Designing a minibinder against the type I-E CRISPR-associated protein Cas6/Cse3/CasE

The surface that this 65-residue binder covers on Cas6/Cse3/CasE centres on a strand whose backbone is open to hydrogen bonding. Around it, other strands, loops and short helices present a mixture of hydrophobic and charged side chains.

Target sequence: MYLSRLFLSEGNRQANQDLRSPYALHQSIRWAFPGAGEAGGPLPDGERLLWRNDDSKGLLVQSVTCPDWPALEDRWPGYFRGVEVRPLNLSGLREGDRLLFRLRANVTVSRYRNGQDRAADPRTKREALRGAREQLEWLDRQGERGGFTVLGADIVQSGNVRLYKARGGAPMTLFAVTFEGLLAVENADQLAQTVQGGIGKAKSLGFGLLSLARG

Starting binder: MELLLPKGYKAVPVKDYEEILEYAKKHDPGWSEFISPQVQFLFKGKFYVATEEDKVYRLIPANEQ

The predicted pose of the binder on its target:
């Protein structure tokens, strides 16, 4: 796996658009992956693209294959102010390790509507978990599924993000929560898979990247 | 050790790389224990790789003559 840190140039037209639109940003960074950028088609088989805007620390991008950032710079000269790419190696994870983490996630659940006749209408609705207690309980459930235990977490940001599709589709609203905290590794292989696959919904729109560090 | 190369690129050694290597070393990616000291980076409009052995290579398309 690979981890990239990108600093986009606010003076560049395409970069400026991408900083303001998660849809535009997602489409632009796909150009770094062979076949997707050339044809505007799906990502290559086995590729998993996750990203998070870390503000002054730039865009964090996680991928399975080594990105072709030179192709973006050639396509839009002056797009980048800075680029760093490093291999990401999680083989050093050990059960019982205590790690710092950061996660920006789309924190939702599927629920039946109040008063819904499930026999007549079995459909569920995705609903945001807006309370801090529910959000932390959601995070704990992700840990149980993902090979880690949350030892403590802060909600550093919570709220709606309004998005417009690049092709003039209807606007959508996603509920975003940014967590920072400390976790314990319960199953190293499972946690590595969780990092690779991401956590929660809307991964293409800058959600689900679980970043780890030693404290 | 394999170089950090995108598909379709090759690496050409850089001789006078002292300034380029100094630039590469001033950044910390924010978590150091899970990432290699080898880094691909942009410097003055060109892409490079710096290795653990402090060697610097410039990335160019593999089909370039």

All structures and outcomes here are computed predictions, and none has been confirmed by experiment. Each round makes one or two swaps in the reference, the best binder so far.

Round 1. What happens with L5V in a binder loop and L42V in its second strand? Result: The design is predicted to bind far worse, so the start remains the reference. L42 rests against target F80 and V83, sharing a backbone hydrogen bond with the latter, while L5 only grazes target C66. The variant cannot be placed reliably on the target. Valine may be too short at position 42, but either swap could be responsible.

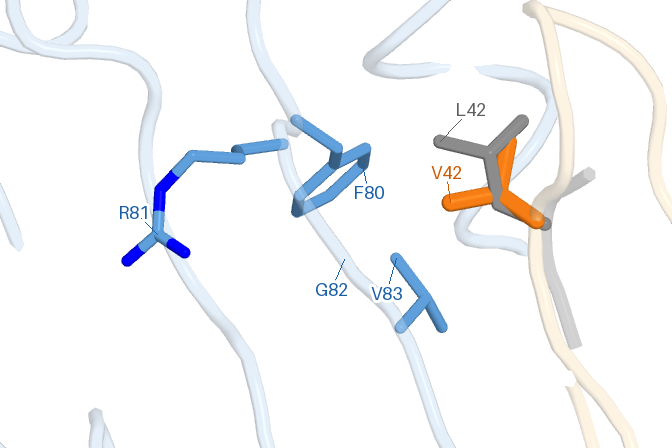
L42V beside target F80 and V83, with the old side chain gray, the new one orange and target residues blue. The close-ups each come from a single predicted structure, whose polar contacts are dashed; the discussion ignores those that don't recur across predictions.

Round 2. How does the loop swap H27L fare? Result: It ranks higher and becomes the reference. Leucine gives up histidine's hydrogen bond to target E84 but still lies against that residue. Elsewhere, binder L4 gains target V85, and binder V39 loses target E84. The hydrogen bond appears dispensable.

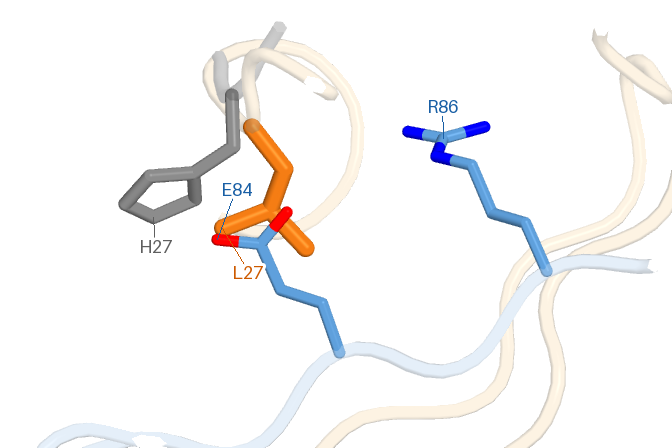
H27L near target E84 and R86.

Round 3. What do the loop swaps P6M and G30Q do together? Result: The ranking hardly moves, and neither is kept. Methionine retains target C66 and D68 while trading P67 for P70, and Q30 finds no lasting partner. Binder W31 gains target R5, L60 and R86, without a net benefit.

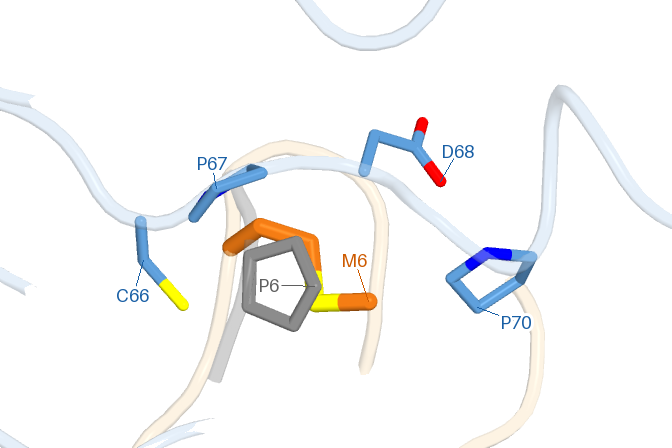
P6M with target C66, P67, D68 and P70.

Round 4. And L4I with Q38E, also in loops? Result: Predicted binding is about the same, so the reference stands. Isoleucine covers target Y2, V85 and P87 just as leucine does. Position 38 only skims the target, which may be why its new charge matters little.

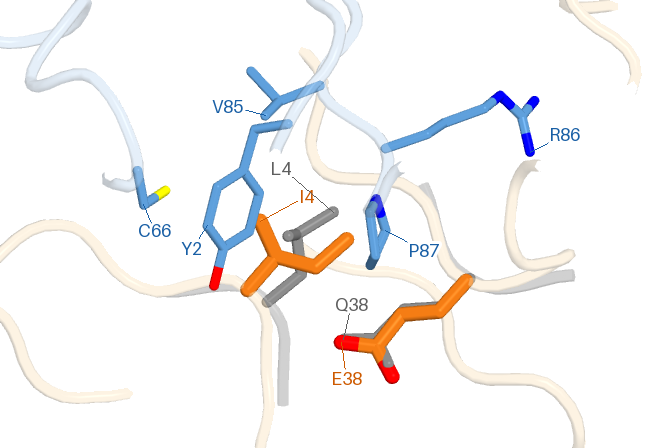
L4I and Q38E near target Y2, V85, R86 and P87.

Round 5. What follows from Q40M and F47W in the second and third strands? Result: The pair ranks about level and is set aside. M40 preserves the backbone hydrogen bond to target V85, which needs no particular side chain. W47 keeps target W69, P70, E73 and V83 and adds F80, while binder L42 loses its packing against target V83, perhaps an even trade.

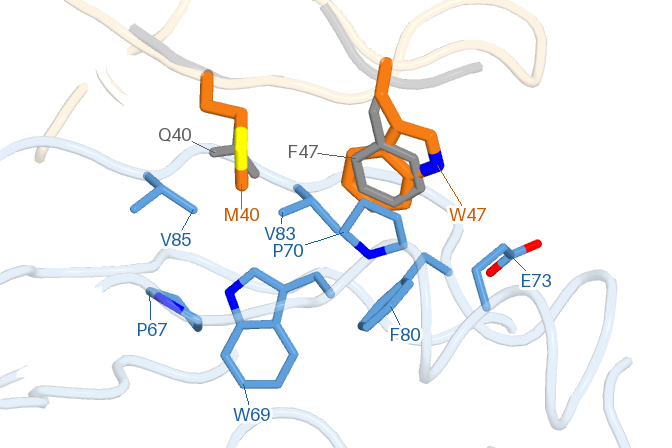
F47W and Q40M among target W69, F80, V83 and V85.

Round 6. Where do the loop swap S32D and the strand swap F47I leave the design? Result: It ranks far lower, and both are dropped. Of phenylalanine's partners, isoleucine retains only target P70. D32 gains contact with target A213 and a hydrogen bond to the backbone of target R214. The missing aromatic ring is the likelier cause, though the swaps are not separated.

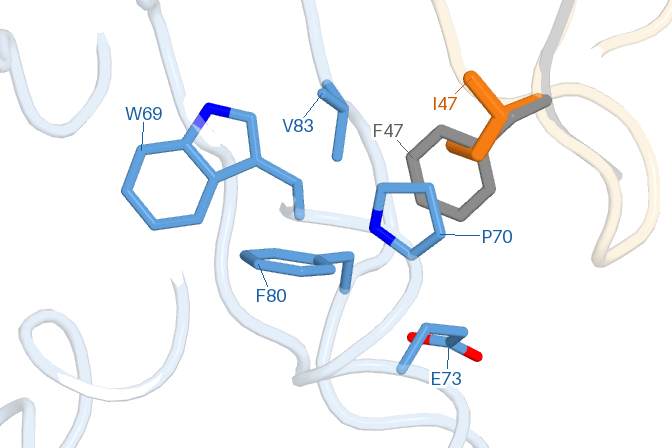
F47I facing target W69, P70, E73 and V83.

Round 7. What about D28H in a loop, with V39E in the second strand? Result: Predicted binding is far worse, and the reference stays. Position 28 exchanges a backbone hydrogen bond to target R5 for a hydrogen bond to target R86. Like valine, E39 lies against target R86, now with a salt bridge, but it also sits near the negative target E84. Repulsion may contribute.

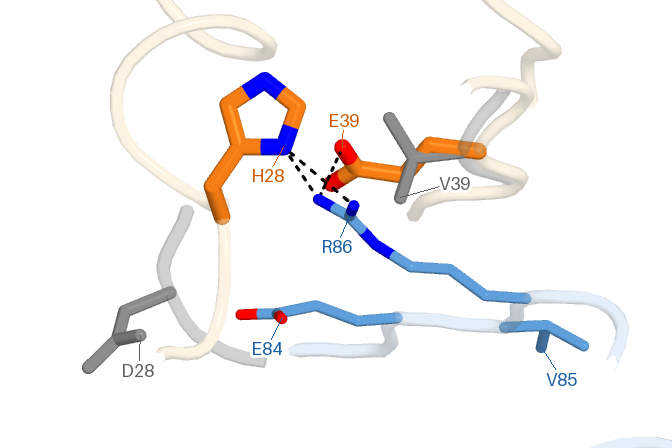
V39E and D28H around target E84 and R86.

Round 8. Does the loop swap L5I make a difference? Result: This design is predicted to bind better and takes over as the reference. Either side chain merely brushes target C66, so direct contact does not explain it. Branched isoleucine may adjust the loop: binder L3 gains a backbone hydrogen bond to target Y2, and binder L4 reaches target R86. Binder W31 also meets target R5.

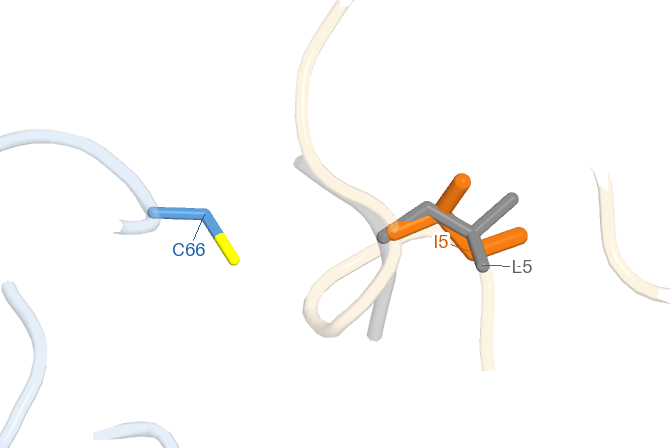
L5I next to target C66.

Round 9. What does V39E do alone? Result: It ranks far lower and is discarded. Glutamate again adds a salt bridge to valine's contact with target R86, yet this swap suffices for a large drop. The contacts do not show why, but stripping water from a charged group may cost more than the bridge repays.

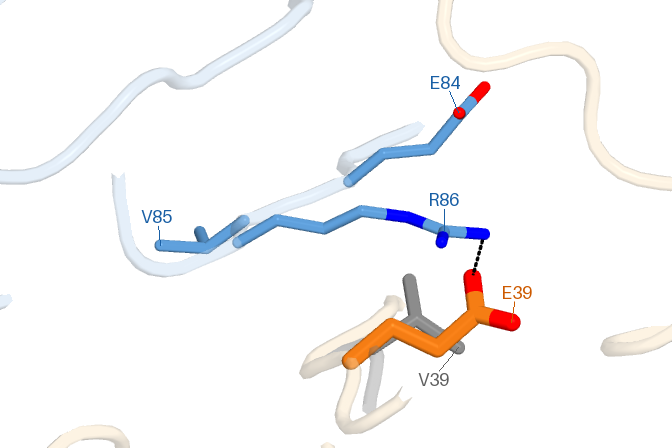
V39E alongside target E84, V85 and R86.

Round 10. How do the loop swaps L4P and E33A compare? Result: Together they rank higher, and both enter the reference. Proline keeps target Y2, V85 and P87 but releases R86. Alanine gives up glutamate's hold on target R214 and settles against target L212 and A213, bonding backbone to backbone with L212. Binder E2, L27 and W31 gain hydrogen bonds to target Y2, R86 and E84, respectively. The loops may fit more closely, though neither swap can be credited alone.

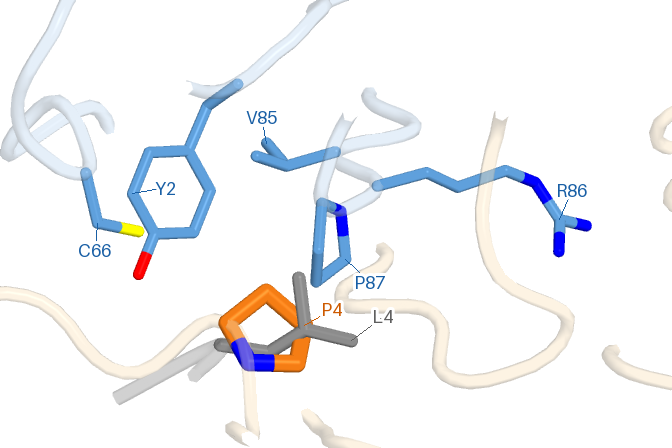
L4P with target Y2, V85 and P87.

Round 11. What comes of Q38D in a loop and F47Y in the third strand? Result: Predicted binding is essentially unchanged, and neither carries forward. D38 remains at the fringe. Tyrosine keeps a ring against target W69, P70 and V83, and its hydrogen bond to target E73 brings no evident advantage.

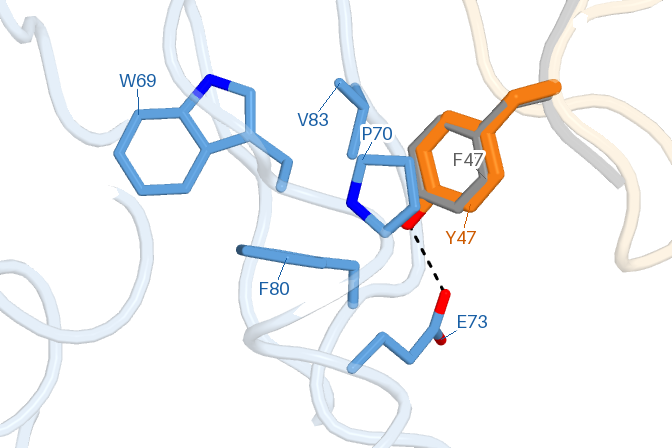
F47Y among target W69, P70, E73 and V83.

Round 12. Does A50V, in the third strand, matter? Result: It ranks about the same, leaving the reference in place. Neither residue has a stable contact with the target, so the extra bulk probably misses the interface.

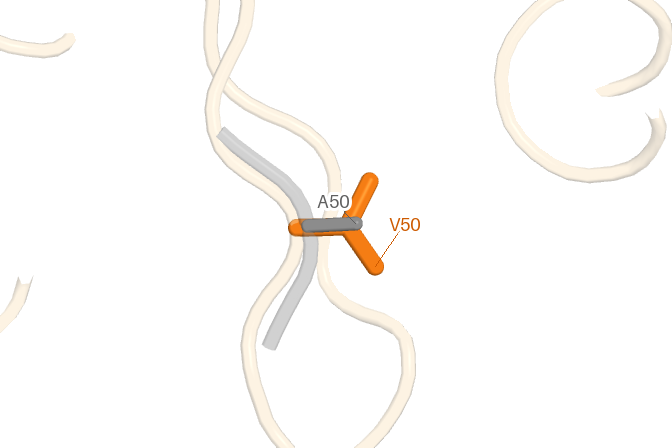
A50V, with no target residue near enough to draw.

Round 13. What about Q38D by itself? Result: The ranking holds roughly steady, and the swap is not adopted. Like glutamine, aspartate scarcely reaches target V85, R86 and P87. This suggests that F47Y in round 11 is close to neutral too.

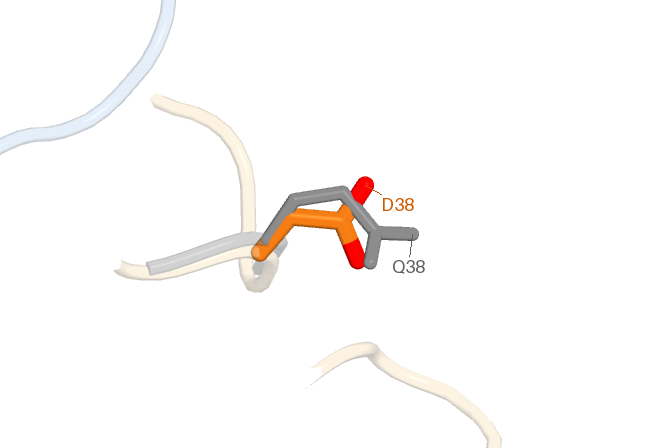
Q38D, with no target residue close enough to appear.

Round 14. What if the loop carries W31T and A33W? Result: The variant is predicted to bind worse and is not kept. W31 spans target L3, R5, L60 and E84, whereas threonine only grazes target A213. W33 reaches target L99 and R214 but loses alanine's backbone bond to target L212. Either loss could account for the decline.

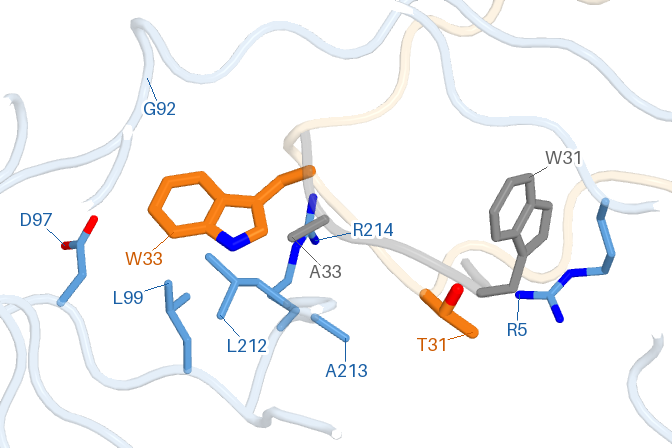
A33W and W31T near target R5, L99, L212 and R214.

Round 15. How does W31H in the loop combine with Q40W in the second strand? Result: The pair ranks lower, and the reference holds. Histidine leaves tryptophan's patch for a backbone bond with target R214. W40 keeps its bond to target V85 and adds target C66, P67, W69 and P70, but binder E2 and P4 lose contacts. The vacated patch or crowding by W40 may be the cause.

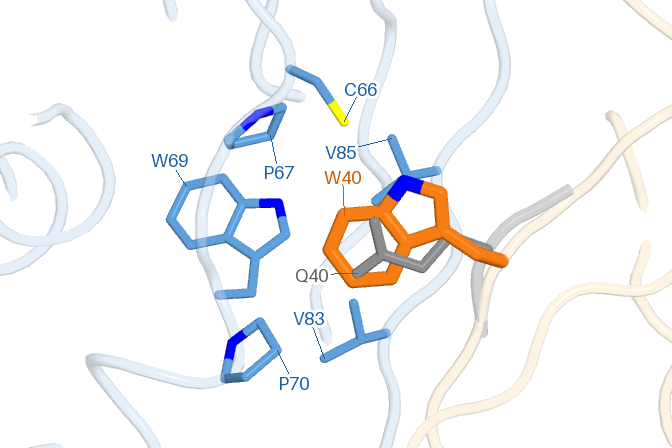
Q40W beside target C66, P67, W69, P70 and V85.

The best design overall comes from round 10. It carries L4P, L5I, H27L and E33A and is predicted to bind far better than the start, with a confidently modelled interface.

Final binder: MELPIPKGYKAVPVKDYEEILEYAKKLDPGWSAFISPQVQFLFKGKFYVATEEDKVYRLIPANEQ

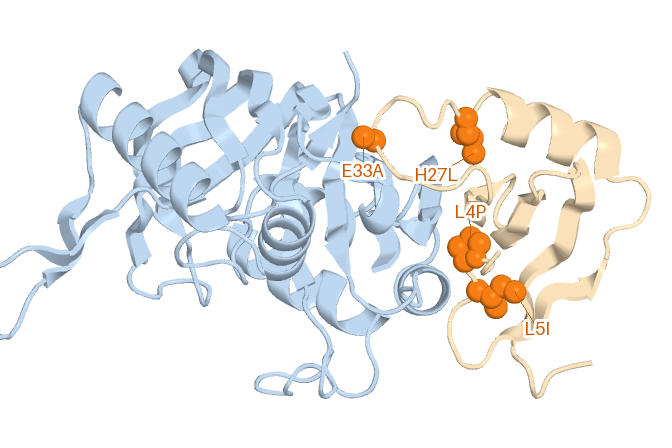
The final complex, with the target pale blue, the binder pale orange and side chains that differ from the start as orange spheres.

What, then, does this target want? The predictions favor a binder whose F34, S36, Q40 and L42 pair their backbones with target N89, P87, V85 and V83, with hydrophobic packing on either side. On the binder, they favor an aromatic ring at 47, valine at 39, leucine at 27 and isoleucine at 5. Paired swaps point less firmly to proline at 4 with alanine at 33, tryptophan at 31 and leucine at 42, while positions 38 and 50 tolerate the swaps tried. The predictions argue against glutamate at 39, even with a salt bridge, and more tentatively against smaller side chains at 31, 42 and 47.